Minibinder substitutions against an Alteromonadaceae thioredoxin domain-containing protein

The target was a thioredoxin domain-containing protein from Alteromonadaceae, possibly a single domain of the full protein. Its binding site consisted mostly of loops and mixed aromatic, aliphatic and charged side chains.

Target sequence: MAVHSAHAQENSKPAQMPDWVLYKQDGTLVKSSDYTGKPLILHFWATWCPYCKRLQPGLDAIQKKYSEKGLHVLAVSLKEESGAKPQSELESRGLSLQTLVNGESLGIDQLNIDGTPTTLFIGPDGKILGSTMQSDPQDPKWEAVANYLIGLQDEKSD

Starting binder, a 66-residue helical minibinder: QLPPEYYRKMARFAEEIYERRYRREGLSVEEFVDRQMERFAGMFGTEEEAEEMKRYLYRYFRELRQ

Folding the sequences together gives this model.
Amino acid sequence: MAVHSAHAQENSKPAQMPDWVLYKQDGTLVKSSDYTGKPLILHFWATWCPYCKRLQPGLDAIQKKYSEKGLHVLAVSLKEESGAKPQSELESRGLSLQTLVNGESLGIDQLNIDGTPTTLFIGPDGKILGSTMQSDPQDPKWEAVANYLIGLQDEKSD
Amino acid sequence: QLPPEYYRKMARFAEEIYERRYRREGLSVEEFVDRQMERFAGMFGTEEEAEEMKRYLYRYFRELRQ
């Protein structure tokens, strides 16, 4: 469904999530290996992006609903102006989403994203299963993808 | 209806993509912009917003290349 639609645009992104190291706003290091074996929704954004802000309450709701079933949702901000505080901005809007910062090398150089928002759907085996620039927080694809990703976890993907 | 800063930042984002990945393919400005607008599918709240972004990108790239 939503995964198949996103797949039609694939040729500019790798099939497998590359290894990465990024930081939280507070300087805490986070590695791609922290997500090994975990289904992941990875959301690229910027604090200046109104469509990102429109989408984020929906992703926050998905995280809240499905985290106990093993789904992870992680944001990564990029292309920020000096002094930007992306995590603080999310928190000021009452959102519990975690964001990493300075994601240009991952999002632009390695993943070839076309802009923000860009949201990737990553299986527990690290395969990039699809992506979308959809900004509607109530689009049915978010629930559909969440359930699909969780189901892959149960299958012990090779 | 979108903030002017958003248009500029998205245009600069598109310019980086064009230079890194599509310049060597020989795409015209129109071909590149049309491709990017397809990739933006689902992002805009209205048809008017999408069309305004498209016109902004055409102008941006034509002026930049002068």

All structures and binding outcomes here came from computation, and none was measured. Each step made substitutions in the baseline, the best binder up to that point.

Step 1 made K9R and E49F. K9, in the binder's first helix, had packed against target W48 and E81, forming a salt bridge with the latter; E49, in the third helix, had hydrogen-bonded to target Y51. In this model, the pair appeared to leave the binder much worse at binding. R9 kept the lysine's contacts, whereas F49 only grazed Y51. Phenylalanine cannot replace a carboxylate as a hydrogen-bond acceptor, making it the likelier culprit, though neither substitution was tested separately.

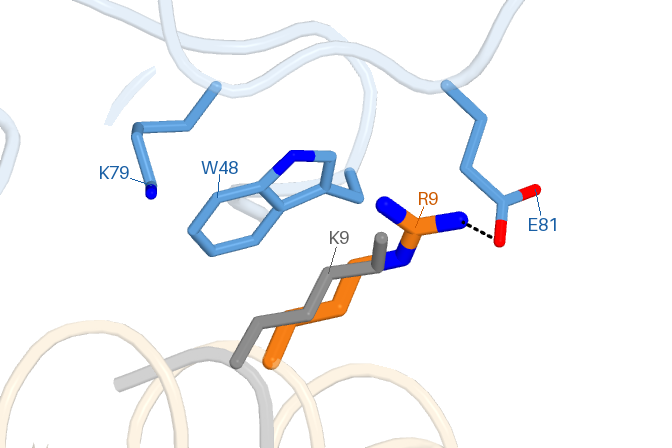
K9R beside target W48, K79 and E81, with the old side chain in gray, the new one in orange and target residues in blue. These views use one predicted model apiece and draw its polar contacts as dashes; the text counts only contacts that most of the models share.

Step 2 made Q36A and R39Y in the second helix. Both original residues had engaged target D114, Q36 by a hydrogen bond and R39 by packing and a salt bridge. The variant was predicted to bind less tightly than the baseline. A36 had no lasting contact, and Y39 lay against target M133 instead. The new packing probably did not make up for taking two polar partners from the aspartate.

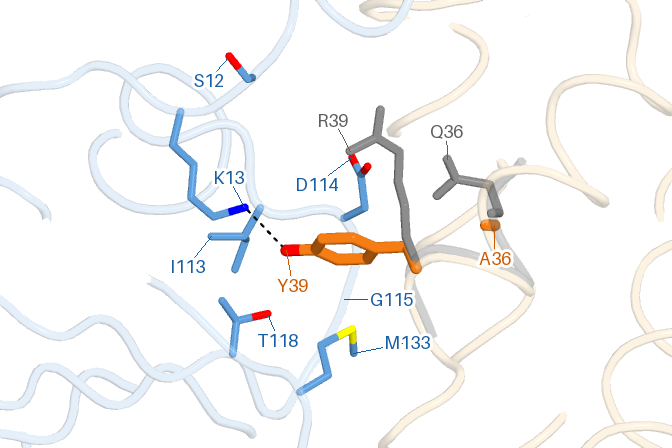
Q36A and R39Y near target D114, G115 and M133.

Step 3 made E5P early in the first helix, where the glutamate had no stable contact with the target. This did essentially nothing to predicted binding, and the baseline stood. P5 also stayed clear of the target. Proline is often tolerated in a helix's first turn, which may explain the indifference.

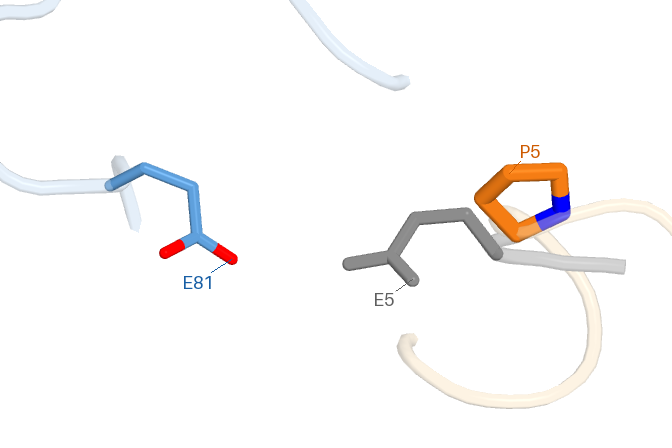
E5P with target E81.

Step 4 made F44R in the loop after the second helix, where the phenylalanine had packed against target Y51. The variant showed improved binding in the prediction and became the baseline. R44 still lay against Y51 and added a hydrogen bond to the backbone of target T116. Binder M43 exchanged its packing on target Y51 and P117 for Q134 and gained a backbone-to-backbone hydrogen bond with S135. Arginine probably suited this spot because it can rest on an aromatic ring while donating a hydrogen bond.

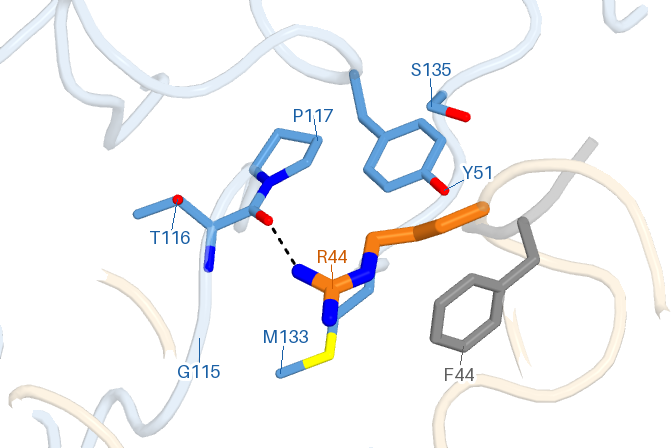
F44R among target Y51, T116, P117 and S135.

Step 5 made R35E and M43A. R35, in the second helix, had formed a salt bridge with target E10; M43 had packed against target M133 and Q134 and hydrogen-bonded through its backbone to S135. The modelled complex was about as stable as before, so neither was kept. E35 touched target H4, while A43 retained the M133 contact and a backbone bond to S135. Position 43 may have worked largely through its main chain, although new contacts elsewhere could have masked a loss.

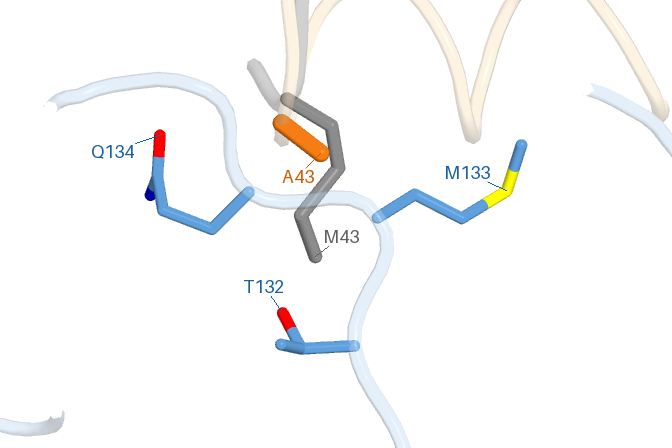
M43A beside target T132, M133 and Q134.

Step 6 made F13H and E49K. F13, in the middle of the first helix, had packed against target L78, K79, I108, D114 and G115, and E49 had hydrogen-bonded to target Y51. Afterward, predicted affinity fell far below the baseline's. The binder could not be placed with confidence, so no new contacts could be assigned. A smaller, more polar ring may have suited the partly hydrophobic patch poorly, and lysine cannot accept a hydrogen bond as glutamate does; either could have been responsible.

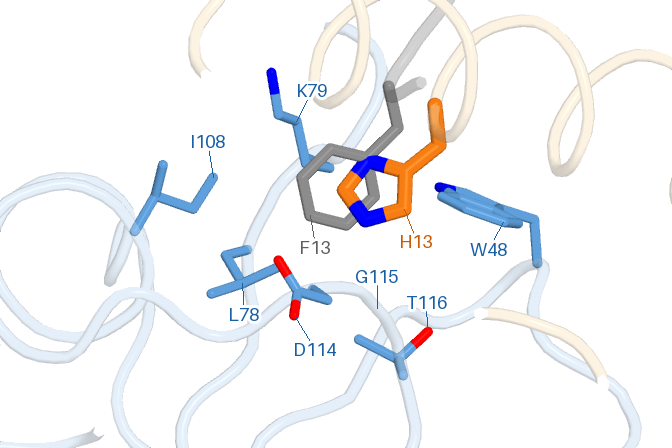
F13H with target L78, K79, I108, D114 and G115.

Step 7 made R20N in the first helix, where the arginine had packed against target I108 and formed a salt bridge with D109. In this model, the binder appeared no better or worse at binding, and the baseline stayed. N20 lost both contacts. They evidently added little, perhaps because water competes well for surface salt bridges.

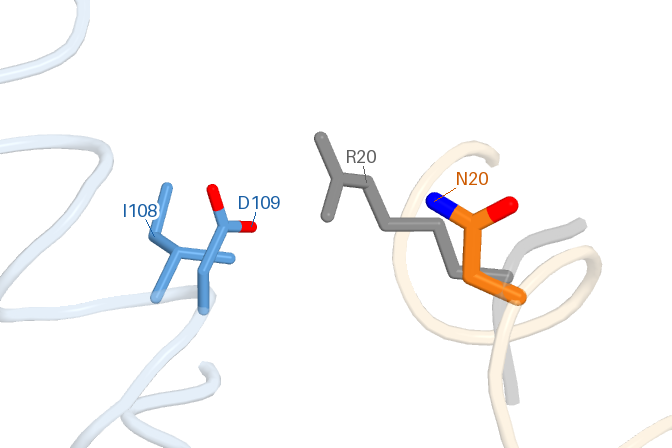
R20N near target I108 and D109.

Step 8 made E5G and Y22R, both in the first helix. E5 had only brushed target W48, while Y22 had hydrogen-bonded to target N11. The variant was expected to bind far less tightly than the baseline. Neither new residue held a contact, and binder R21 lost its packing on target N112 and its hydrogen bonds to the I108 and I113 backbone. The earlier tolerance of E5P cast suspicion on Y22R, but glycine could also have loosened the helix.

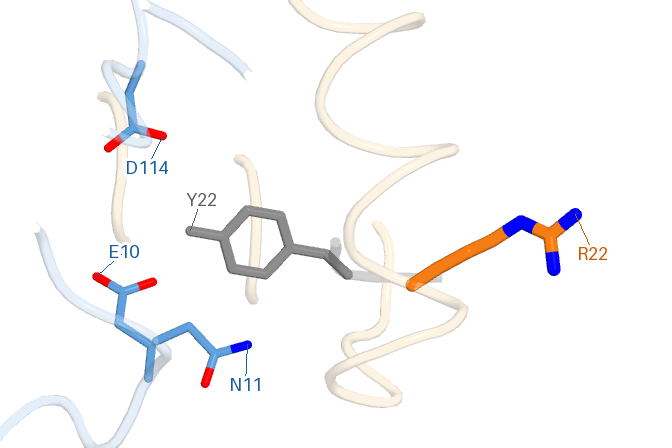
Y22R near target E10, N11 and D114.

Step 9 made R12N in the first helix and G45N in the loop. R12 had lightly touched target E81, and G45 had skimmed target Y51, R54 and S135. Together they sharply reduced predicted binding. N12 made no lasting contact; N45 packed against Y51 and hydrogen-bonded to R54. The binder shifted, however, losing the hydrogen bonds from its R21 to the target I108 backbone and from its Q36 to target D114. The local gain may have come at the expense of the wider fit.

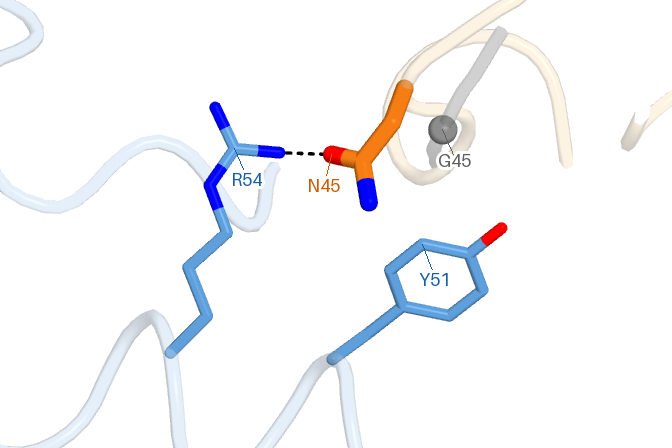
G45N beside target Y51 and R54.

Step 10 made Y22L and R39S. Y22 had hydrogen-bonded to target N11, and R39 had formed salt bridges with target E10 and D114. The variant showed reduced binding in the model. L22 had no persistent contact, S39 only grazed target M133, and binder Q36 switched its hydrogen bond to the D114 backbone. Leucine lacks a hydroxyl and serine lacks charge and reach, so either lost interaction could have mattered.

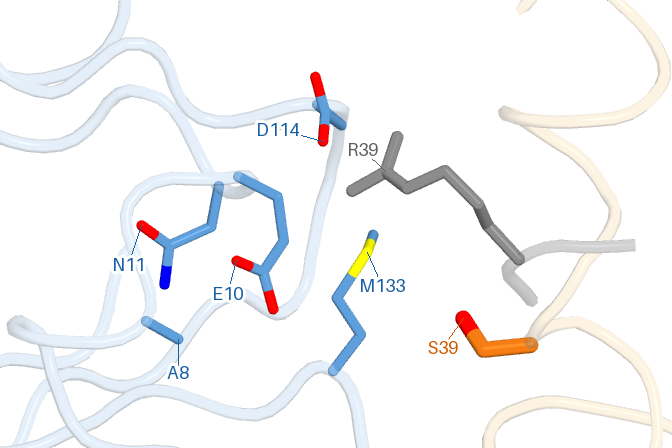
R39S near target E10, N11, D114 and M133.

Step 11 made R12F, replacing the arginine that had just reached target E81. The predicted stability of the complex was essentially unchanged, and the substitution was not kept. F12 found nothing to pack against. This suggested that position 12 contributed little, and that G45N was the likelier cause of the loss in step 9.

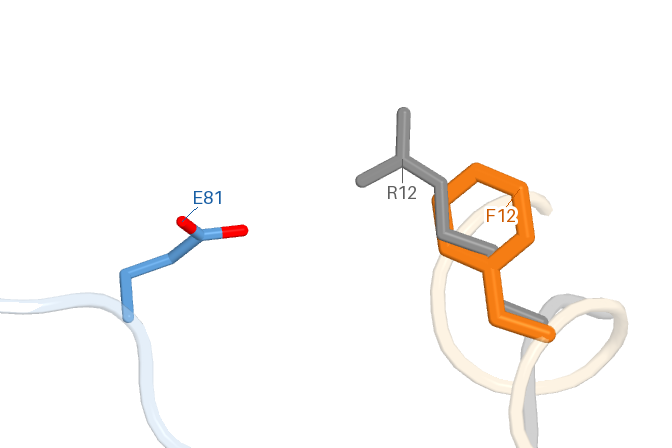
R12F with target E81.

Step 12 made M43H and R44E in the loop. M43 had contacted target M133, Q134 and S135, while R44 had packed against target Y51 and bonded to the T116 backbone. Afterward, the binder was predicted to lose affinity relative to the baseline. H43 packed against Y51 without the S135 bonds, and E44 sat against target D136. Repulsion between the two carboxylates and the loss of the loop's hydrogen bonds both plausibly contributed.

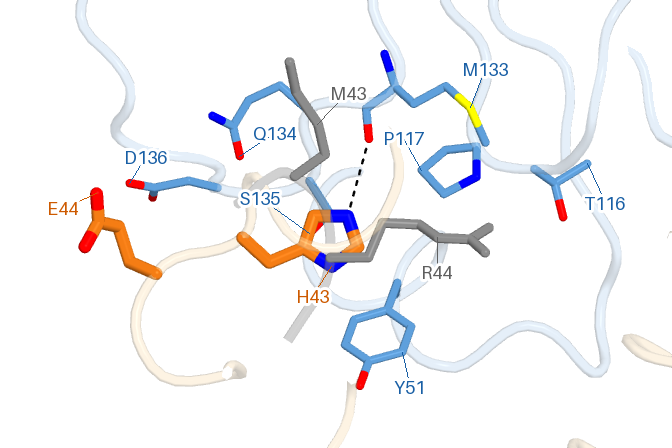
M43H and R44E among target Y51, T116, M133, S135 and D136.

Step 13 made K9N and F40R. K9 had packed against target W48 and E81, with a salt bridge to E81; F40, in the second helix, had packed against target M133. In this model, the pair appeared to leave the binder better at binding, and both entered the baseline. N9 kept the packing and hydrogen-bonded to E81, while binder R8 took up a salt bridge there. R40 kept the M133 contact and engaged target D114 through both a salt bridge and a bond to its backbone, as binder Q36 lost its own D114 bond. The richer pairing with D114 was a plausible reason, but neither substitution was isolated.

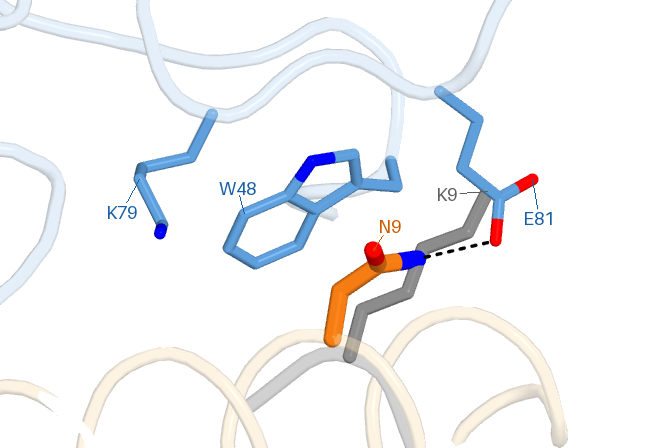
K9N beside target W48, K79 and E81.

Step 14 made G45P at the loop glycine that had brushed target Y51. The variant was expected to bind about as tightly as the baseline and was not adopted. P45 packed against Y51, but binder E5 and M10 lost contact with target W48, and F13 with D114. Small gains and losses may have cancelled. Glycine itself was apparently not required here.

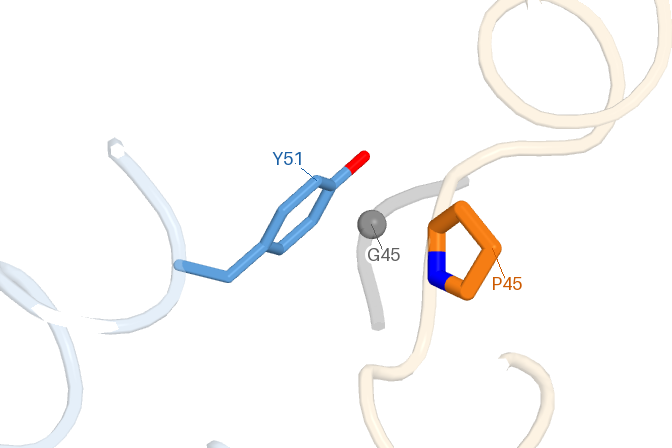
G45P beside target Y51.

Step 15 made E25V at the end of the first helix, where the glutamate had hydrogen-bonded to target H7. This had almost no effect on predicted binding, so the baseline held. V25 only grazed target A6, and binder R35 packed against H7. The bond to the target's N-terminal segment was probably dispensable.

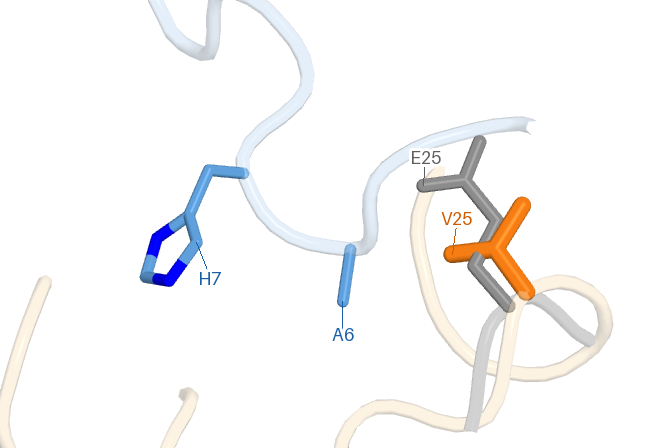
E25V near target A6 and H7.

Step 16 made R39Y and R44K. R39 had hydrogen-bonded to target N11 and formed a salt bridge with D114; R44 had packed against target Y51 and bonded to the T116 backbone. The variant showed greatly reduced binding in the prediction. Y39 packed against target M133, K44 held no contact, and the binder shifted, losing the bond from its R40 to the D114 backbone. Lysine kept the charge but lacks arginine's flat, multi-donor tip, which may have mattered alongside the lost R39 salt bridge.

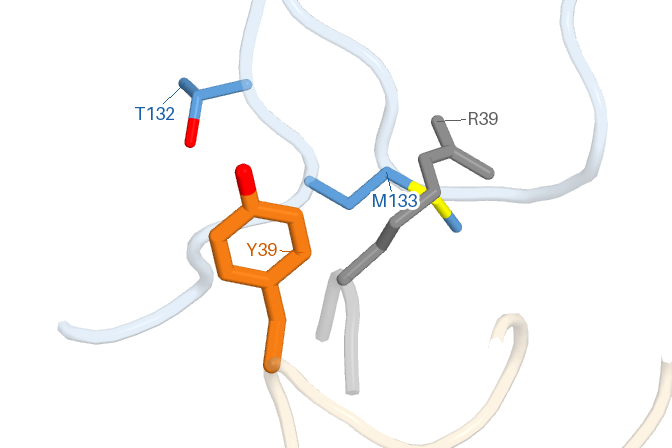
R39Y near target T132 and M133, with the old binder laid onto the new pose.

Step 17 made Q36K in the second helix, where the glutamine by then scarcely touched target D114. The modelled complex was about as stable as the baseline's, and the substitution was not kept. K36 likewise only brushed D114. With binder R39 and R40 already there, the aspartate may have had little use for another positive charge.

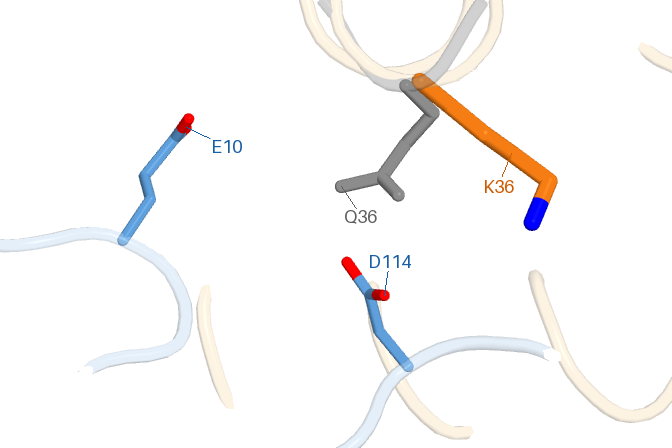
Q36K near target E10 and D114.

The best design overall came from step 13 and carried K9N, F40R and F44R. It was predicted to bind far better than the starting binder, with a confidently modelled interface.

Final binder: QLPPEYYRNMARFAEEIYERRYRREGLSVEEFVDRQMERRAGMRGTEEEAEEMKRYLYRYFRELRQ

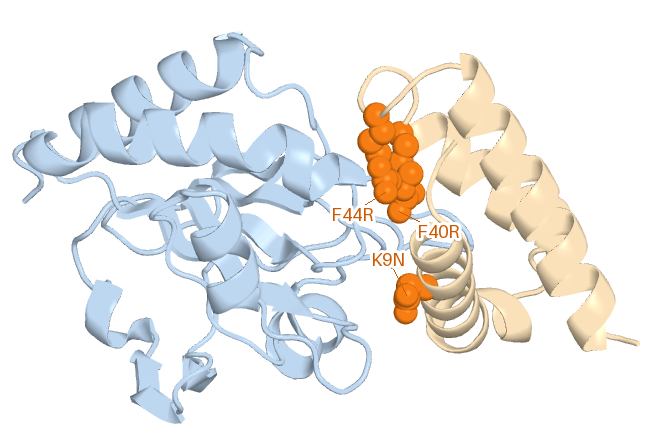
The final complex, with the target in pale blue, the binder in pale orange and side chains that differ from the start as orange spheres.

For this target, the predictions favored a first helix with aromatic side chains for packing: Y6 against target residues 48 to 51, and F13 against target L78, K79 and I108. Polar partners surrounded these, with binder R8 and N9 at target E81, R21 along the target backbone at I108, N112 and I113, and E49 at target Y51. Y6 and R21 were never substituted, so their roles rested on modelled contacts alone.

The predictions also favored arginines that could pack and hydrogen-bond at once. The clearest case was binder R44, between target Y51 and the T116 backbone; R39 and R40 at target D114 fitted the same pattern. Binder position 43 appeared to need its backbone bond to target S135 more than a large side chain. Positions 5, 12, 20, 25, 36 and 45 each tolerated a single substitution without predicted gain.

The predictions argued against replacing binder F13, Y22, R39, R44 or E49, and against placing an acid beside target D136 or an asparagine at binder position 45. All of those losses came from paired substitutions, so the share belonging to each residue remained uncertain.